# Binding around a loop proline of Lon protease

A proline in a surface loop marks this site on Lon protease from Alteromonadaceae. A 65-residue minibinder meets it with an N-terminal loop and its second helix.

Target, possibly a single domain: MITLPLFPLSAHILPHGRMALRIFEPRYVRMVKNACATQTGFGICMLNAKGDKERNEHIHAVGTHVKVIDFDLLDDGLLGITVEGDKCFNIEQVVTEHDGLRIGQCTWSEVWQPEEKIDSSLVRQRLMEIFNKYPEIKELYPQPLFEDPLWVVYRWLELLPVSAEKKQQLMIQRDYVKTVEYLTQLVK

Starting binder: FFFFDFFLDGDLNEENLERKKKKFEKYLKEFEKLYGEDSQETKFFRQNFKFFELQFRVMRDLLDN

All structures, and every verdict on whether binding rises, falls or holds, come from computation rather than measurement. Each round edits the working design, initially the starting binder, and only an improvement replaces it.

## The helix near target F24

Q: What do the binder edits L17I, K43Q and F51Y do?

A: They are predicted to weaken binding and are dropped. Binder Y51 keeps phenylalanine's contacts with target A11, M19 and L21, adding a hydrogen bond to the A20 backbone. Binder Q43 still meets target F24, and position 17, in the first helix, loses only a faint touch on target P161. These contacts do not explain the decline.

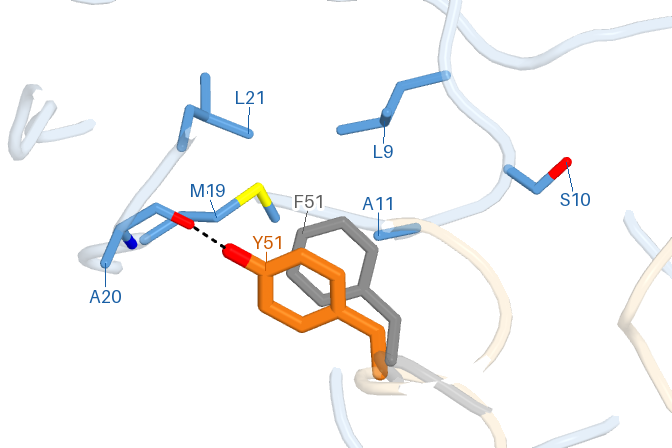
F51Y beside target A11, M19, A20 and L21, with the old side chain gray, the new one orange and target residues blue. These views use one predicted model apiece and draw its polar contacts as dashes; the text counts only contacts that most of the models share.

Q: How do Q40R, K43I and F44I fare?

A: Computed binding goes down, so the working design stays. All three positions still touch target F24, but binder R40 loses target E25 and the smaller I44 loses target L47. Thinner coverage of this patch may be the cost.

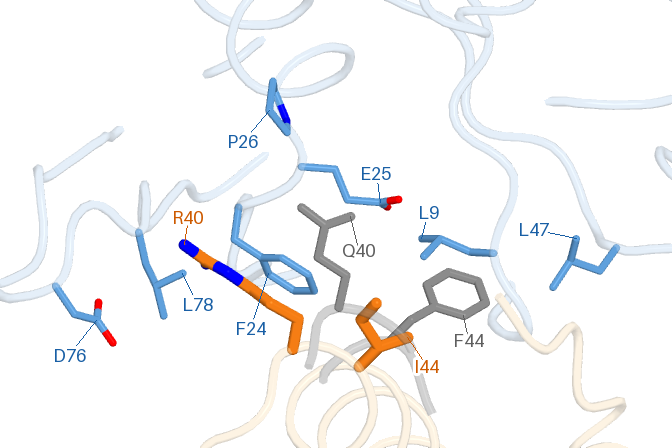
Q40R and F44I near target F24, E25 and L47.

## The N-terminal loop and the helix's far end

Q: What follows from F7I, L17V and V58A?

A: The set is expected to reduce affinity sharply and is discarded. Binder F7 spans target S10, A11, M46, V162, S163, A164 and K167, whereas isoleucine reaches only V162 and S163. Binder V17 makes no stable contact. Binder A58 keeps target I130 but loses Y134 and L159, plausibly leaving a hydrophobic hollow underfilled.

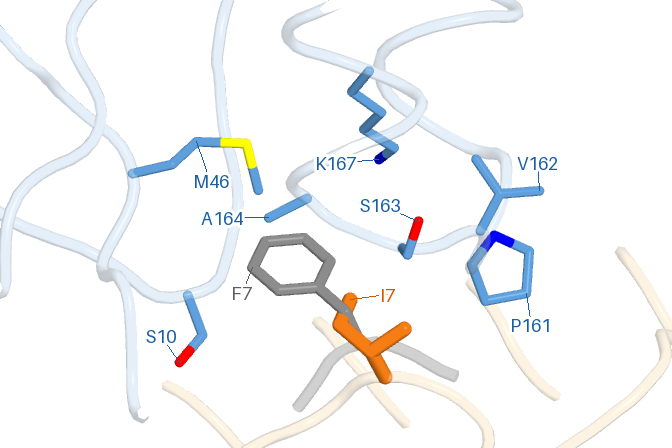
F7I near target S10, M46, V162 and S163.

Q: What about F2A, F6L and L62I?

A: Predicted binding is about the same, and the edits are not adopted. Binder position 2 lets go of target L47 and K53, and position 6 of target S10, suggesting these ring contacts are dispensable here. Binder I62, still aliphatic, preserves leucine's contacts with target W156, L186 and V187.

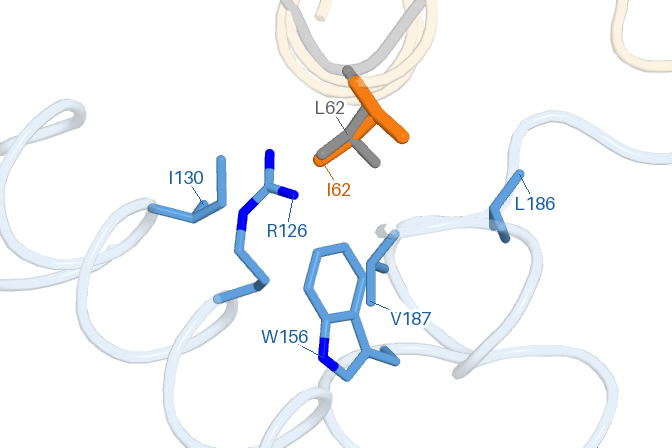
L62I beside target W156, L186 and V187.

Q: Where do D5R, F44Y and R57D leave the design?

A: It comes out behind in the prediction and is set aside. Binder Y44 gains a hydrogen bond to the target P8 backbone, but R5 loses target A49. Reversing the charge at binder position 57 removes the salt bridge to target E136 and the packing against Y134. An acid near a glutamate is a plausible liability.

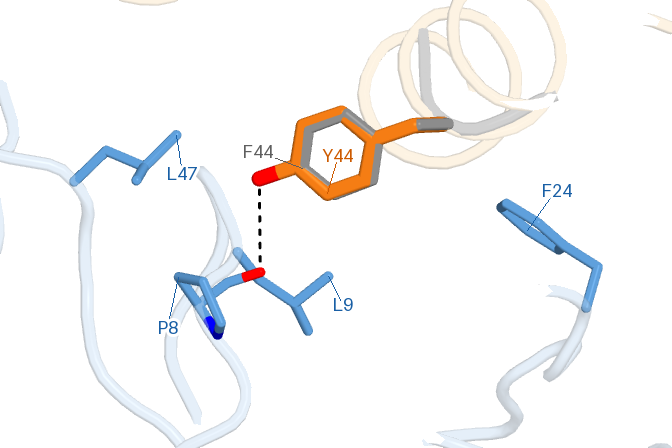
F44Y with target P8, F24 and L47.

Q: What happens with F4A, Q47H and V58F?

A: Computed binding drops steeply, and the variant is rejected. It cannot be placed reliably, so its contacts are unknown. Binder F4 only grazes the target in the working design, whereas Q47 hydrogen-bonds to the target R22 backbone and V58 nestles among target I130, Y134 and L159. Histidine might miss that bond, or phenylalanine crowd the hollow.

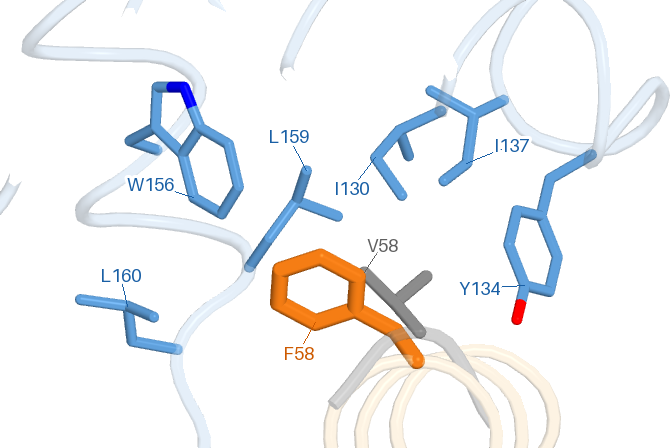
V58F with target I130, Y134 and L159.

Q: How does the binder respond to F7Y, L17V and L62S?

A: The edits are expected to reduce affinity and are not kept. Binder Y7 retains only target V162 and S163, and V17 sits clear of the target. Binder S62 merely brushes target W156, L186 and V187, and a small polar group probably covers this greasy surface poorly.

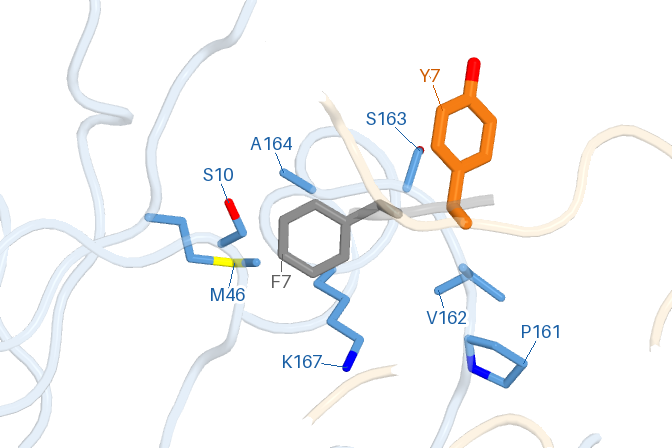
F7Y near target S10, V162 and S163.

## Around target P161

Q: What comes of L8I, L17F and R57F?

A: Computed binding goes down, leaving the working design in place. Binder I8 preserves the backbone hydrogen bond and packing with target P161, which F17 only skims. Binder F57 still lies against target Y134 but cannot pair with E136. As with R57D, a lost salt bridge accompanies the decline.

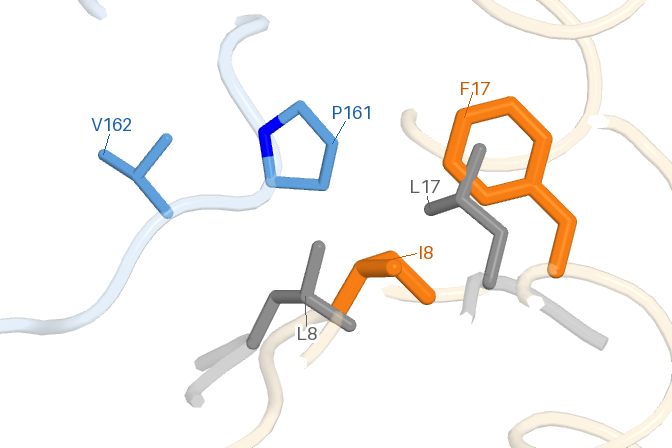
L8I and L17F near target P161 and V162.

Q: And L8F, L54V and L62H?

A: This variant falls far behind in the prediction and is dropped. Binder F8 touches target P161 without the backbone bond, and the shorter V54 keeps target I137 but loses E136. Binder H62 trades target L186 for R126. Like serine, polar histidine may suit this spot poorly, though no edit is isolated.

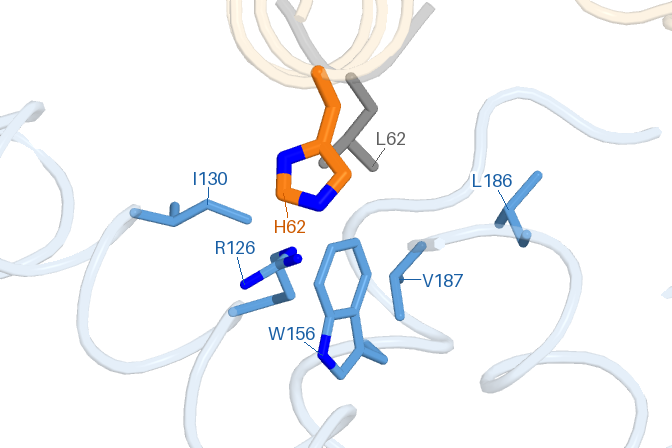
L62H among target R126, W156, L186 and V187.

Q: What is the effect of F7S, Q55M and M59F?

A: They are predicted to weaken binding greatly and are discarded. Binder S7 touches only target V162 and S163, and M55 loses glutamine's hydrogen bond to the target E158 backbone. The bulkier F59 adds target W156 and L186, while neighbouring binder V58 loses target L159. Crowding is possible, but the contacts identify no single cause.

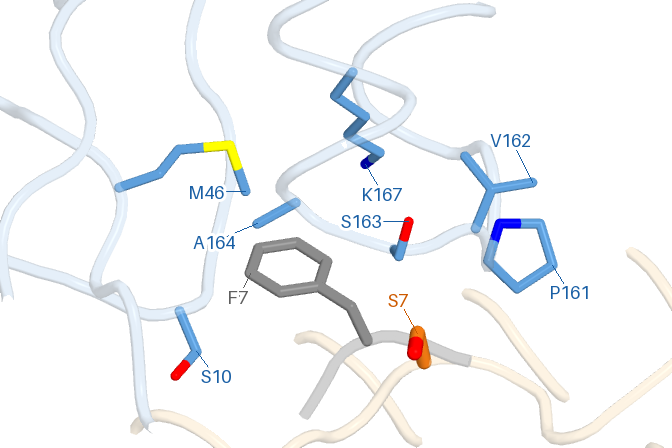
F7S near target V162, S163 and A164.

## The loop near target L47 and A164

Q: What do F2K, F4I and L12A change?

A: Computed binding goes down, so none is retained. Binder K2 leaves target L47 and K53, I4 stays peripheral, and A12 loses leucine's hold on target P161 and L186. Since position 2 sheds the same contacts harmlessly in round 4, that loss alone is an unlikely explanation.

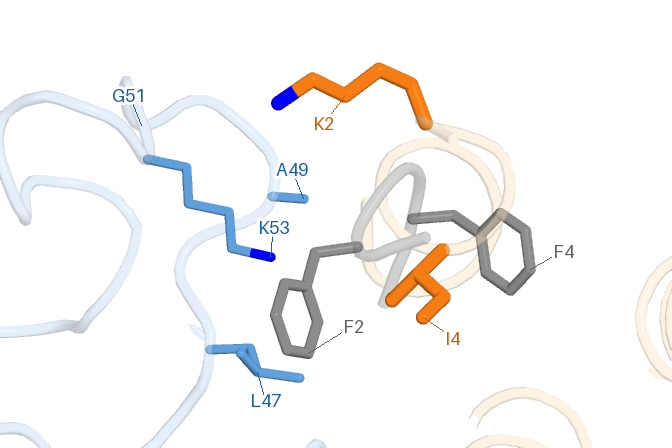
F4I and F2K near target L47, A49 and K53.

Q: How do F7D, Q40Y and R57K turn out?

A: They are predicted to strengthen binding, and this becomes the working design. Binder D7 exchanges the ring's broad footprint for contact with target S163 and a hydrogen bond to the A164 backbone. Binder Y40 covers target F24 and E25 and extends to P26, while K57 preserves the salt bridge to target E136. Binder L8 loses its backbone bond to target P161. The new polar contact and wider aromatic coverage may both help.

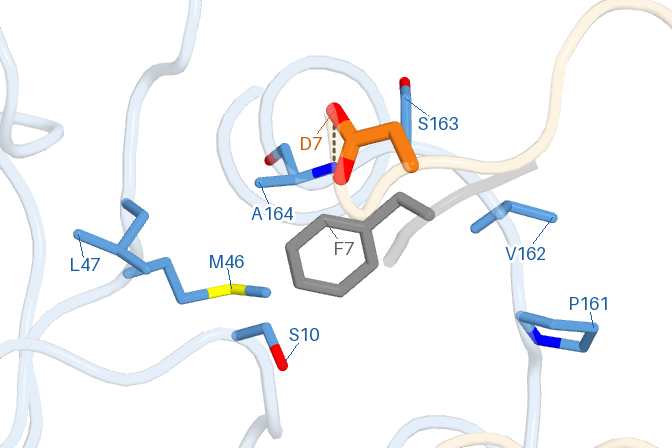
F7D beside target S163 and A164.

Q: What happens on adding D5E, D7S and K43L?

A: The set is expected to enhance affinity and is carried forward. The longer binder E5 takes over target S163 and the A164 backbone bond, while S7 rests against target V162. Binder L43 adds target L78 to F24, a good hydrophobic match. The loop apparently resettles, with binder F3 meeting target L47 and H58, and the F4 backbone bonding to target S10.

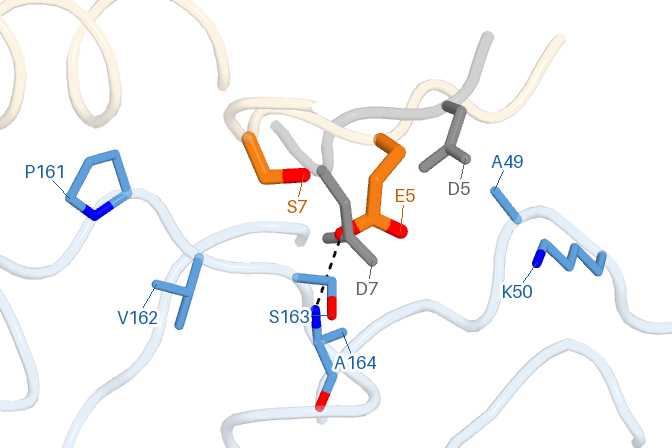
D5E and D7S near target V162, S163 and A164.

## Along the target backbone

Q: What results from L8I, L54F and Q55M?

A: Computed binding holds roughly steady, and the working design stands. Binder I8 keeps the backbone bond to target P161, present again in the working design, but loses the packing. Binder M55 forfeits hydrogen bonds to the target E158 and L160 backbone, while F54 adds target Y134. Extra hydrophobic contact may offset the losses.

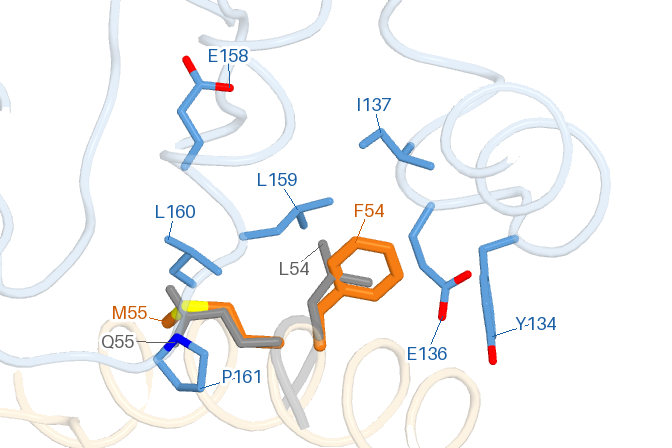
Q55M and L54F with target Y134, E158, L159 and L160.

Q: What do F3I, E5R and Q47V bring?

A: Computed binding goes down sharply, no dependable pose emerges, and the edits are rejected. They remove the binder's ring beside target L47 and H58, its acid at the target A164 backbone, and its amide at the target R22 backbone. Both rounds that replace binder Q47 lose the pose, hinting that it is an anchor, although other edits accompany it each time.

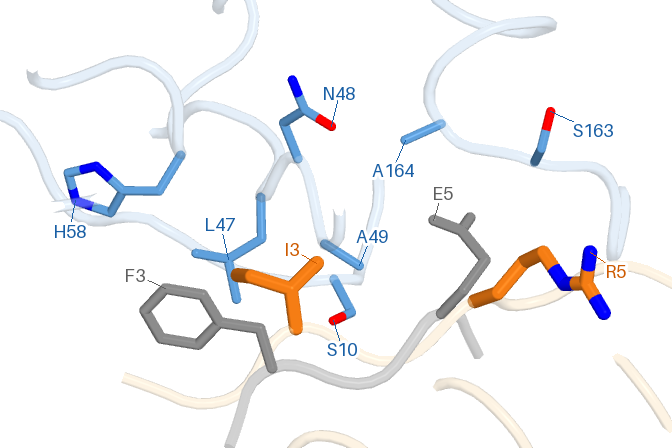
F3I and E5R near target L47, H58, S163 and A164, with the variant laid onto the earlier design's pose.

## What the target wants

The best design comes from round 13. It carries D5E, F7S, Q40Y, K43L and R57K, and ranks above the start with a confidently modelled interface.

Final binder: FFFFEFSLDGDLNEENLERKKKKFEKYLKEFEKLYGEDSYETLFFRQNFKFFELQFKVMRDLLDN

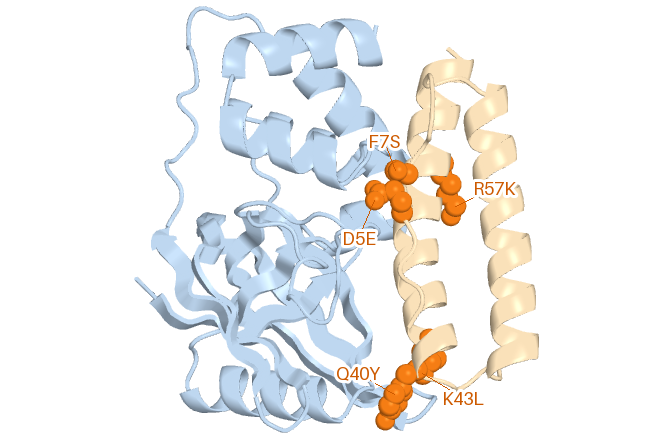
The final complex, with the target pale blue, the binder pale orange and side chains that differ from the start as orange spheres.

Because the edits come in groups, individual preferences are inferences. Along the binder's second helix, the predictions favor Y40, L43 and F44 over the target F24 patch, Q47 at the target R22 backbone, and F51 against target M19 and L21. Further along, they favor a positive charge at 57 for target E136, valine at 58, and leucine or isoleucine at 62 against target W156, L186 and V187.

In the binder's loop, the predictions favor an acid that reaches the target A164 backbone, with L8 beside target P161. A large ring at 7 is unnecessary once that acid is present.

They disfavor arginine at binder position 5, replacing Q47, removing the positive charge at 57, a much smaller or larger residue at 58, and polar side chains at 62.